# Supplementary Note: Sequence Replacements in an Antibody Fv Against a Helix-Turn-Helix Domain-Containing Protein

The target is a helix-turn-helix domain-containing protein from Pseudomonadota.

Target sequence: MIPDPTPETISTERKQAGHTQSQASAAVGVTARAWQQYESGDRSMPDAAWWLYLLRVGRITLADLPAIPERQRAAVRGR

Starting antibody Fv, heavy chain (HC) and light chain (LC), each numbered sequentially: VH: EVQLVESGGGLVKPGGSLKLSCAASGFTFSNHAMSWVRQSPEKRLEWVATIGLFGDMIYYPDSVKGRFTISRDNAKNTLYLQMSSLRSDDTAIYYCTRLTNPPYPMDYWGQGTILTVSS VL: DIVVTQSPKFMSTSAGDRVSITCKARQDIGLYINWYQQKPGQSPKLLIYRASTRHTGVPDRFTGSGSGTDFTLTISSVQSEDVADYFCQQSSLSSSTFGAGTKLELK

In silico complex, binder last:
């Protein structure tokens, strides 16, 4: 369903969309340097940026998003 | 069943404008990127516009950039192509196409609507 | 824009023959080639996507192959209903280019 954001998968999905690293980073509001680091493996891509990218390029739909983990559900509700 | 129905084609003089529509049914329109592709009298296929799911992620080739505007209304399941500054070499059949997952093949095409640009 | 060069432009063959149509990309495009069939008087229809995957309902006699820059559509035993124009397409979300087409006729 949702592919894991490994450096190789991130690069493959970007190239399939026909994006430069600058275009891809802009689509999710990160710097081009951060995106370059995601693809080199120097920096882990946050799930939120990954899911947003996949949504914007049409790789997934909202129904594909994973459920909020139980520990994080408590944080979201308990404010 | 998936259906894409184009309308709005016609005869236009050079420099004129025309807006095409494509009514979509049989699928969740908002889950798909959409494109317009034209076919010349010589049968050459040319991609002319793509729009992403949310009405952003809009792309054009240089041949139409600045003259054509793609848009969509997800509430009405309708895709649009606003064309202006038309030239004789814009004469073609215009197809509405649905894109699916990478590498974004056009898995459904409409019947097309004909644009003729002539003096 | 990634230019793709399709050959041959015309092909005249006999029913039952094996035919091949090639598509060459100017640069490495991985597996990002799709093939379309357009029968006389009809809109194009998706035939093969991602170089080798048949679209739903496409007969087994149609196979796609290749990667990188060189791609081939093969029809293993041409039928009368295969008389059509065939187009390859390099595609991404942001850009797309089509080959010039191949017209397949029966003798």
């Amino acid at each position: 369903m949702i592919p894991d954001p490994t450096p190789e998968t991130i690069s493959t999905e970007r190239k399939q969309a026909g994006h430069t690293q600058s275009q891809a980073s802009a689509a999710v509001g990160v710097t081009a340097r951060a995106w370059q680091q995601y693809e080199s493996g120097d920096r882990s891509m946050p799930d939120a940026a990954w899911w947003l990218y996949l949504l914007r390029v049409g790789r997934i739909t909202l129904a594909d998003l994973p459920a909020i983990p139980e520990r994080q559900r408590a944080a979201v509700r308990g404010r | 069943e998936v259906q894409l129905v184009e309308s709005g084609g016609g005869l236009v003089k050079p420099g004129g404008s025309l807006k095409l529509s494509c009514a979509a049914s049989g699928f969740t329109f908002s889950n798909h990127a959409m494109s317009w592709v034209r076919q010349s009298p010589e049968k050459r296929l040319e991609w002319v516009a793509t729009i992403g799911l949310f009405g952003d992620m809009i792309y054009y080739p240089d041949s139409v950039k600045g003259r054509f505007t793609i848009s969509r209304d997800n509430a009405k399941n309708t895709l649009y192509l606003q064309m202006s500054s038309l030239r004789s070499d814009d004469t073609a059949i215009y197809y509405c196409t649905r894109l699916t997952n990478p590498p974004y093949p056009m898995d459904y095409w409409g019947q097309g609507t004909i644009l003729t640009v002539s003096s | 824009d990634i230019v793709v060069t399709q050959s041959p432009k015309f092909m005249s063959t006999s029913a039952g023959d094996r035919v091949s149509i090639t598509c060459k990309a100017r640069q490495d495009i991985g597996l990002y080639i799709n093939w379309y069939q357009q029968k006389p008087g009809q809109s194009p229809k998706l035939l093969i996507y991602r170089a080798s995957t048949r679209h739903t309902g496409v007969p087994d006699r149609f196979t796609g192959s290749g990667s990188g820059t060189d791609f081939t559509l093969t029809i293993s035993s041409v039928q009368s209903e295969d008389v059509a124009d065939y187009f390859c397409q390099q595609s991404s979300l942001s850009s797309s280019t089509f080959g010039a087409g191949t017209k397949l006729e029966l003798k």

All structures and binding outcomes described here are computed estimates of interface quality; none has been tested by experiment.

## 1. Candidate 1

Three HC replacements enter the starting design, the first incumbent: L53F and F54M in CDR-H2, and P102K in CDR-H3. L53 packs against target G58, F54 against target R56, and P102 against target Q16 and R59. Together the replacements are expected to hurt, and the incumbent stays. None of the new side chains is placed with confidence. K102 would bring positive charge towards the target's R59, a plausible penalty, but the three effects cannot be separated.

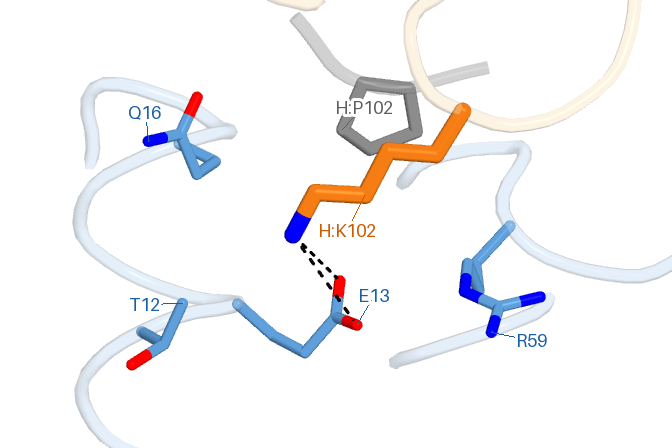
HC P102K near target T12, E13, Q16 and R59, with the old side chain in gray, the new one in orange and the target in blue. Only one of the repeated predictions is pictured each time, with dashes for its possible hydrogen bonds; the description keeps to bonds found in a majority of the models.

## 2. Candidate 2

HC P103G changes a CDR-H3 residue that has no steady contact with the target. The modelled interaction gets stronger, so G103 is carried forward in a new incumbent. G103 itself only grazes target Q16. Nearby, the HC N101 side chain gains a hydrogen bond to the backbone of target G58, while HC P102 loses its packing on Q16 and R59. Glycine's greater flexibility may let the loop settle differently.

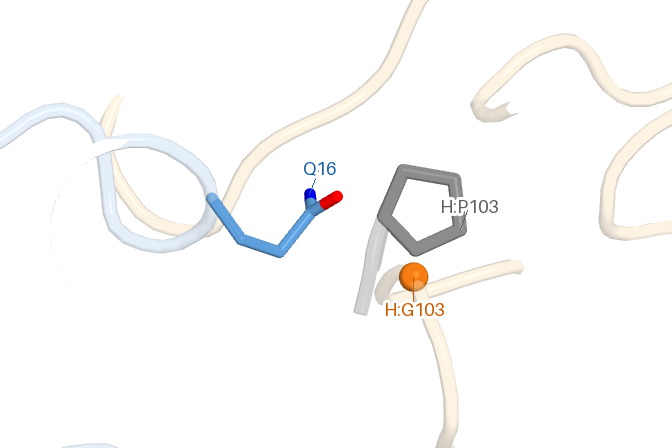
HC P103G beside target Q16.

## 3. Candidate 3

This candidate combines HC Y59F, HC Y104R and LC S91T. In the incumbent, the Y59 side chain hydrogen-bonds to target H19. Y104 packs on target Q16 and hydrogen-bonds to the backbone of V57, while S91 uses its own backbone to hydrogen-bond to Q16. The combination scores far below the incumbent, which is retained. No replacement has a trustworthy position in the model. Y59F removes the hydroxyl group and Y104R removes an aromatic ring, so lost polar and aromatic contacts may contribute, though the shares are unknown.

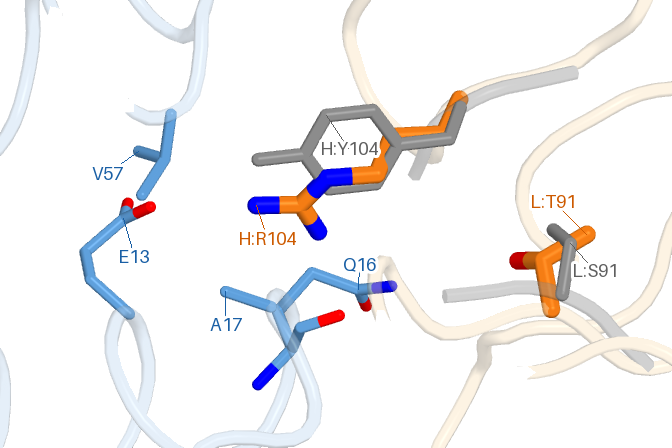
HC Y104R and LC S91T laid onto the earlier design's pose, near target E13, Q16, A17 and V57.

## 4. Candidate 4

LC L93I exchanges one CDR-L3 hydrocarbon side chain for another. L93 packs on target A17 and V57, and its backbone pairs with that of target Q16. The modelled interaction gets weaker, and L93 stays. I93 still packs on A17 and V57, and neighboring LC S92 now packs on A17, but the backbone hydrogen bond to Q16 is gone. Isoleucine's branching close to the backbone may disfavor that pairing.

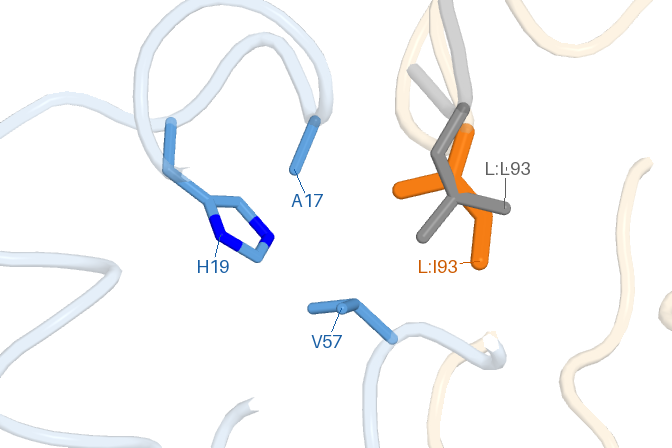
LC L93I facing target A17, H19 and V57.

## 5. Candidate 5

HC G103D puts a short acidic side chain where G103 merely grazes target Q16. The replacement is expected to hurt badly, so the incumbent keeps its glycine. D103 has no confidently modelled position. The added size and charge may suit this tight spot poorly, even with the positively charged target residue R59 nearby.

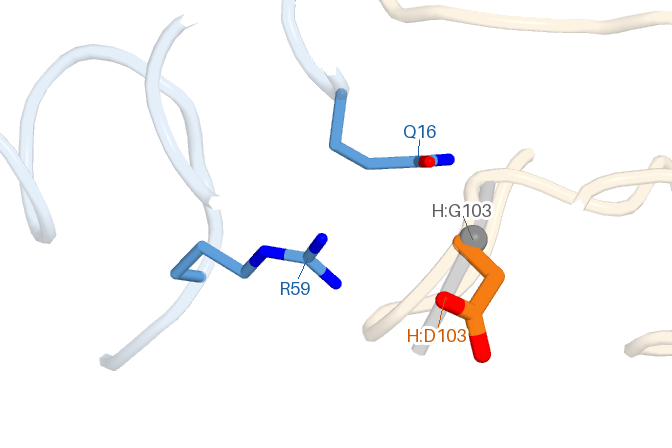
HC G103D near target Q16 and R59.

## 6. Candidate 6

HC G103E tests a longer acid at the same position, again replacing a glycine with only marginal contact to target Q16. It scores far below the incumbent, which remains in place. E103 also just skims Q16. Other HC residues gain packing: N101 on target G58, P102 on R59 and Y104 on A17. These gains do not explain the loss; a cost from the bulkier, charged side chain is one possibility.

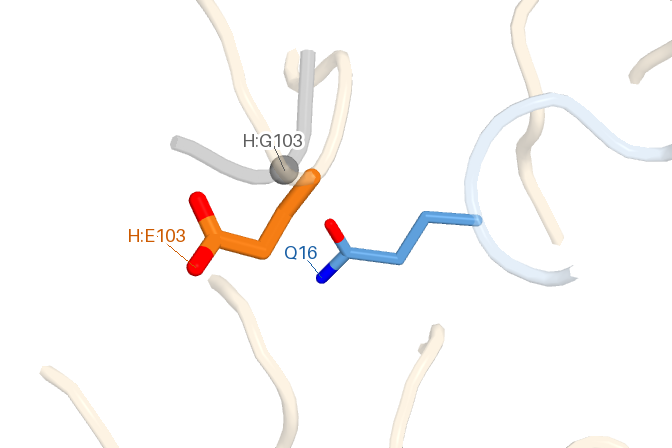
HC G103E beside target Q16.

## 7. Candidate 7

HC D56G removes the acidic side chain in CDR-H2 that forms a salt bridge with target R56. The modelled interaction becomes much weaker, and D56 is kept. G56 has no reliably placed contact. Glycine carries no charge to pair with the arginine, so loss of the salt bridge is the likely reason.

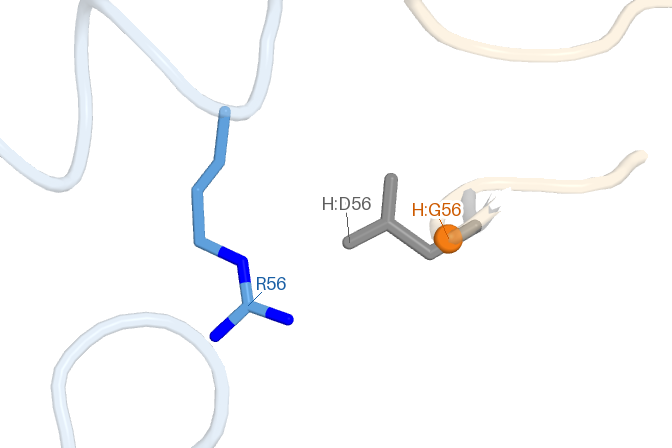
HC D56G laid onto the earlier design's pose, near target R56.

## 8. Candidate 8

HC Y104G strips the aromatic side chain from a CDR-H3 residue that packs on target Q16 and hydrogen-bonds to the backbone of V57. This is expected to hurt severely, leaving the incumbent unchanged. The model gives G104 no dependable contact. Glycine can supply neither the ring nor the hydroxyl group, which probably accounts for much of the drop.

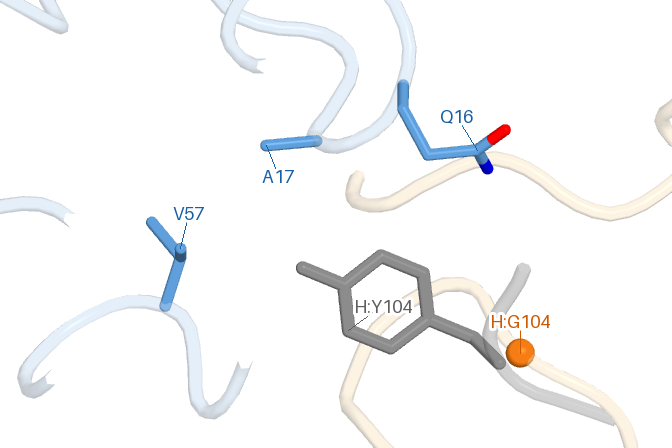
HC Y104G laid onto the earlier design's pose, near target Q16, A17 and V57.

## 9. Candidate 9

HC F54R replaces an aromatic CDR-H2 residue that packs on target L55 and R56. The candidate scores below the incumbent, and F54 stays. R54 makes no lasting contact in the model. Its positive charge probably sits poorly near the target's own R56, and it gives up phenylalanine's greasy surface beside L55.

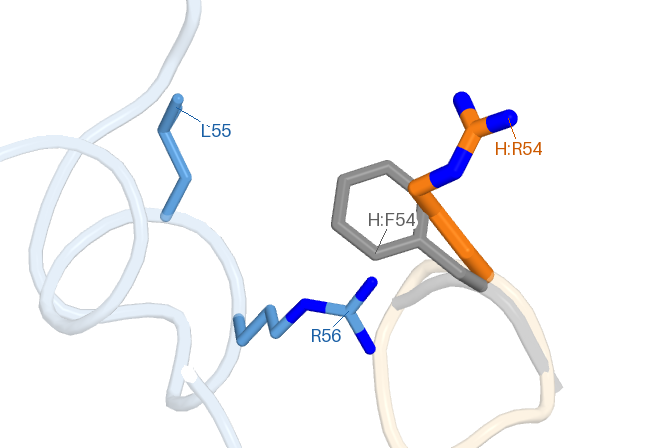
HC F54R near target L55 and R56.

## 10. Candidate 10

LC S91G trims a small CDR-L3 side chain. The contact at S91 is a hydrogen bond from its backbone to target Q16. The predicted interaction is essentially unchanged, and the incumbent stands. G91 now only brushes Q16, but HC Y104 and LC S92 gain packing on target A17, and LC L93 gains a backbone-to-backbone hydrogen bond with A17. These gains may offset the loss.

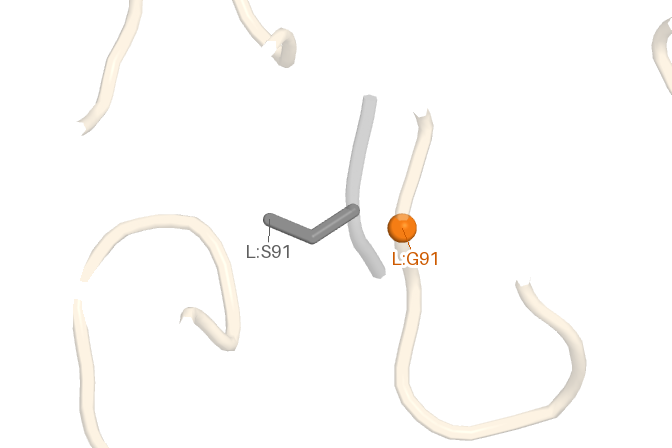
LC S91G, with no target residue close enough to be drawn.

## 11. Candidate 11

LC S94G removes a hydroxyl group from CDR-L3. The S94 side chain hydrogen-bonds to the backbone of target A17 and G18 and packs on G18, while its backbone pairs with that of A17. The modelled interaction gets much weaker, so S94 remains. G94 keeps the backbone pairing but loses the side-chain contacts, the probable cause of the decline. New packing of HC Y59 on target H19 does not make up for it.

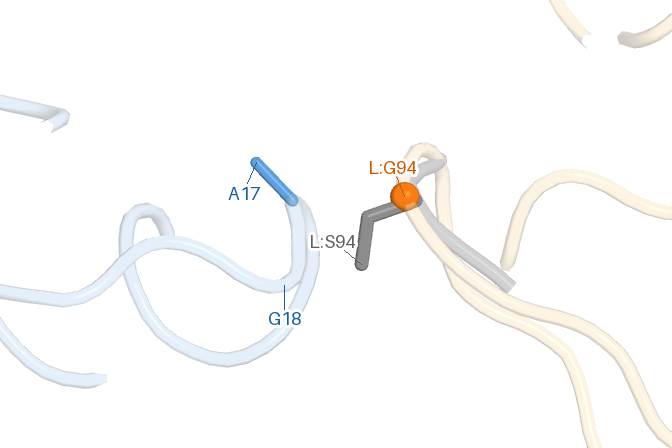
LC S94G near target A17 and G18.

## 12. Candidate 12

HC Y104E puts an acid in place of the tyrosine that packs on target Q16 and hydrogen-bonds to the backbone of V57. It scores far below the incumbent, which is kept. E104 has no position the model supports with confidence. Glutamate is polar but lacks an aromatic ring, so it may be unable to replace tyrosine's combined packing and hydrogen bonding.

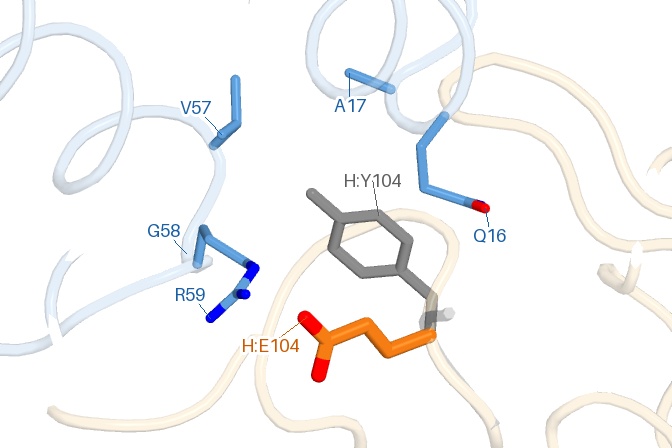
HC Y104E laid onto the earlier design's pose, near target Q16, A17, V57, G58 and R59.

## 13. Candidate 13

HC L53R replaces a CDR-H2 leucine that packs on target G58 with a long, positively charged side chain. The replacement is expected to hurt, and L53 is retained. R53 does form a side-chain hydrogen bond to the backbone of target I60, but the packing on G58 disappears. Positive charge near an arginine-bearing stretch of the target may outweigh the new bond.

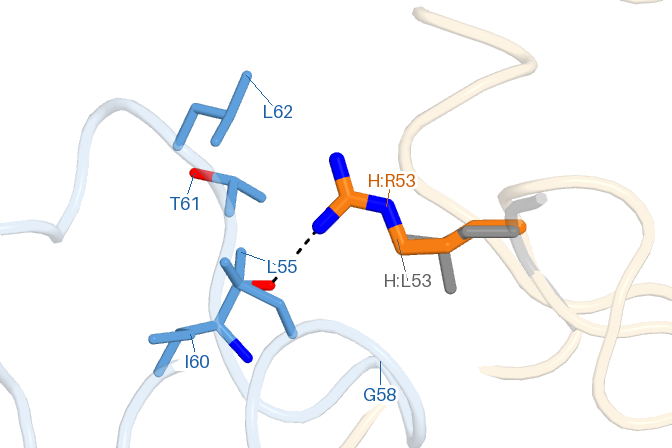
HC L53R near target L55, G58, I60, T61 and L62.

## 14. Candidate 14

LC S92M enlarges a CDR-L3 side chain that lightly touches target Q16, A17 and G18. The modelled interaction gets stronger, and M92 joins G103 in the new incumbent. M92 packs on Q16 and G18. Its longer, flexible, hydrophobic side chain probably covers more of this surface than serine can.

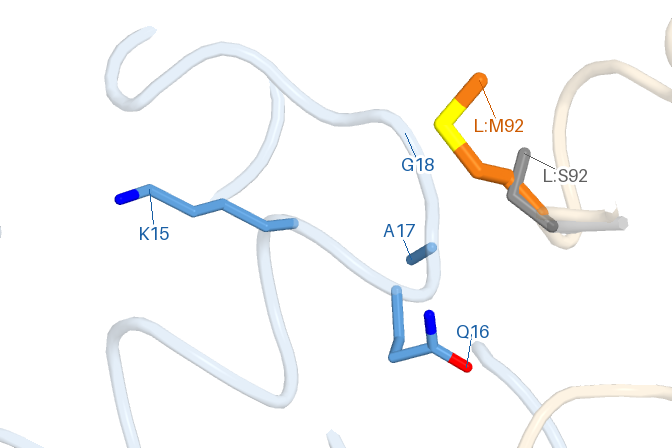
LC S92M near target K15, Q16, A17 and G18.

## 15. Candidate 15

HC M57Q exchanges a hydrophobic CDR-H2 side chain for a polar one of similar length. M57 packs on target R56. The candidate scores far below the incumbent, and M57 stays. Q57 has no confidently modelled contact. Since the two side chains are close in size, the loss of hydrophobic character is the likelier problem.

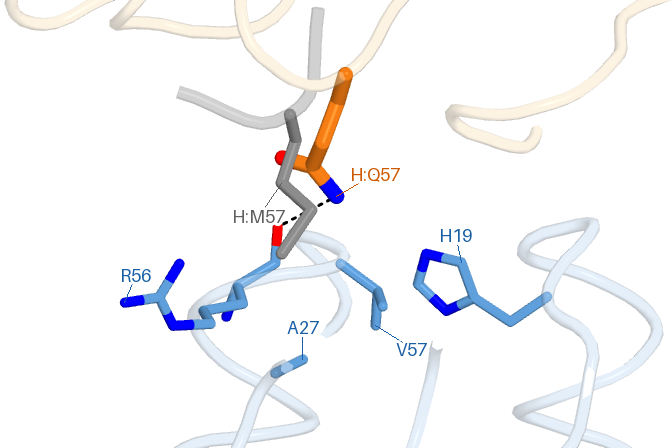
HC M57Q near target H19, A27, R56 and V57.

## 16. Candidate 16

HC F54I, HC Y59H and LC L93I arrive together. F54 packs on target L55, and the Y59 side chain hydrogen-bonds to H19. L93 packs on A17 and V57 while its backbone pairs with that of Q16. The combination is expected to hurt greatly, and the incumbent holds. None of the three new residues is confidently placed. L93I is unfavorable alone, but how much the two HC replacements add is unresolved.

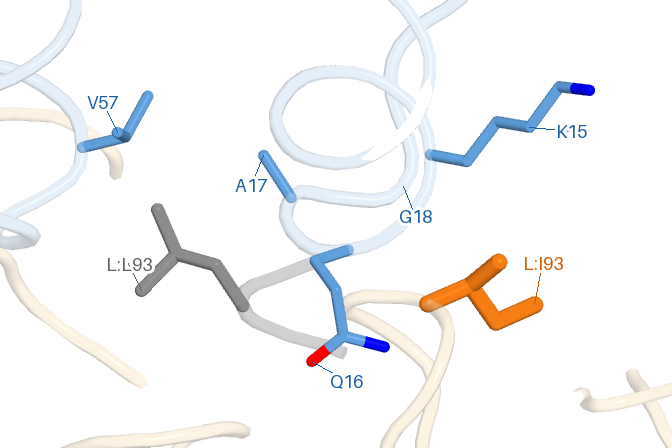
LC L93I laid onto the earlier design's pose, near target K15, Q16, A17, G18 and V57.

## 17. Candidate 17

HC N31S, HC Y59A and LC L93I form another combination. N31 in CDR-H1 packs on target T61, the Y59 side chain hydrogen-bonds to H19, and L93 contacts Q16, A17 and V57 as before. The modelled interaction becomes far weaker, so all three original residues stay. No new side chain has a dependable position. Alanine cannot make tyrosine's side-chain hydrogen bond, a possible contributor alongside L93I.

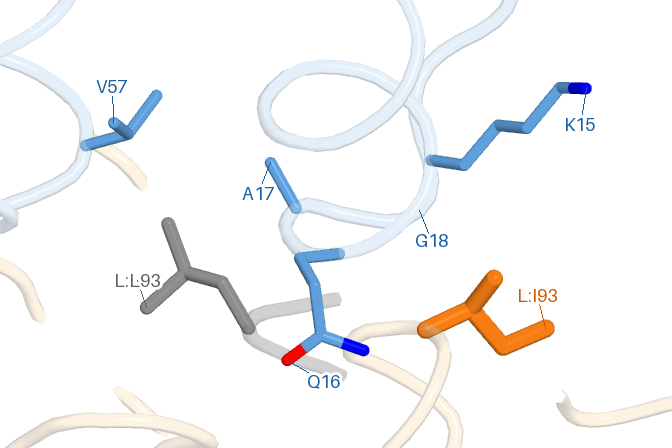
LC L93I, here from the combination with HC N31S and Y59A, laid onto the earlier design's pose near target K15, Q16, A17, G18 and V57.

## 18. Candidate 18

HC L53Q, LC Y32W and LC S91A are combined. L53 packs on target G58, Y32 in CDR-L1 packs on Q16, and S91 barely meets Q16. The candidate scores above the incumbent and replaces it, carrying all three forward. The Q53 side chain hydrogen-bonds to the backbone of target L55 and I60, W32 still packs on Q16, and the A91 backbone hydrogen-bonds to Q16. HC F54 also gains packing on L62. Q53 offers polarity without charge, which may help, but the credit cannot be divided.

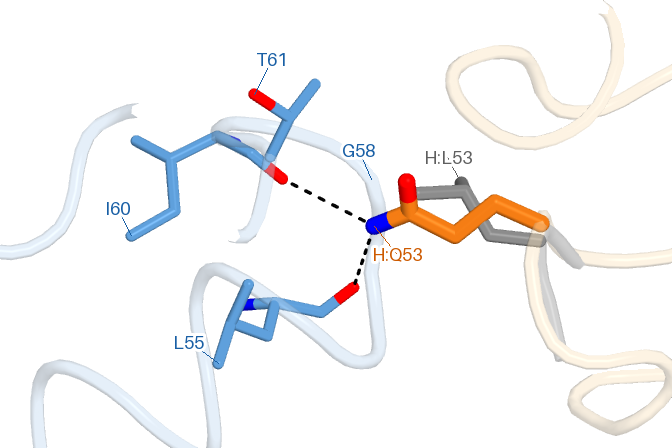
HC L53Q near target L55, G58, I60 and T61.

## Final design

The last candidate is the overall best, with a predicted interaction far stronger than that of the starting design. It carries HC L53Q and P103G, and LC Y32W, S91A and S92M.

Final antibody Fv: VH: EVQLVESGGGLVKPGGSLKLSCAASGFTFSNHAMSWVRQSPEKRLEWVATIGQFGDMIYYPDSVKGRFTISRDNAKNTLYLQMSSLRSDDTAIYYCTRLTNPGYPMDYWGQGTILTVSS VL: DIVVTQSPKFMSTSAGDRVSITCKARQDIGLWINWYQQKPGQSPKLLIYRASTRHTGVPDRFTGSGSGTDFTLTISSVQSEDVADYFCQQAMLSSSTFGAGTKLELK

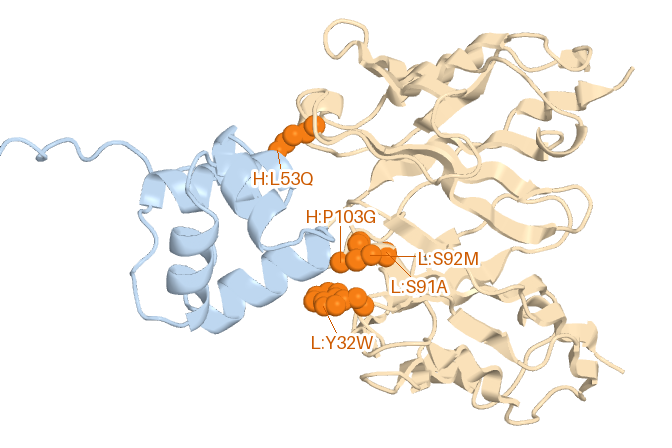
The whole final complex, with the target in pale blue, the binder in pale orange and the replaced side chains as orange spheres.

## What this target wants from a binder

The predictions favor an acid at HC 56 to pair with target R56, and a tyrosine at HC 104 to pack on Q16 and bond to the V57 backbone. They favor hydrophobic methionine over glutamine at HC 57, and disfavor arginine at HC 54, where phenylalanine packs on L55 and L62.

At HC 53, arginine is unfavorable, while uncharged glutamine appears only within a successful combination. At HC 103, glycine is preferred to proline, aspartate and glutamate.

On the light chain, serine at 94 needs its hydroxyl group, leucine at 93 is better than isoleucine, and methionine at 92 improves on serine. Position 91 tolerates glycine; alanine there, like tryptophan at 32, is supported only in combination.

HC Y59 and N31 make contacts worth keeping, but their replacements were tried only in groups, so their individual importance remains uncertain. Overall, the predictions advise against extra positive charge near R56, bulk at HC 103 and the loss of side chains that bond to the target's backbone.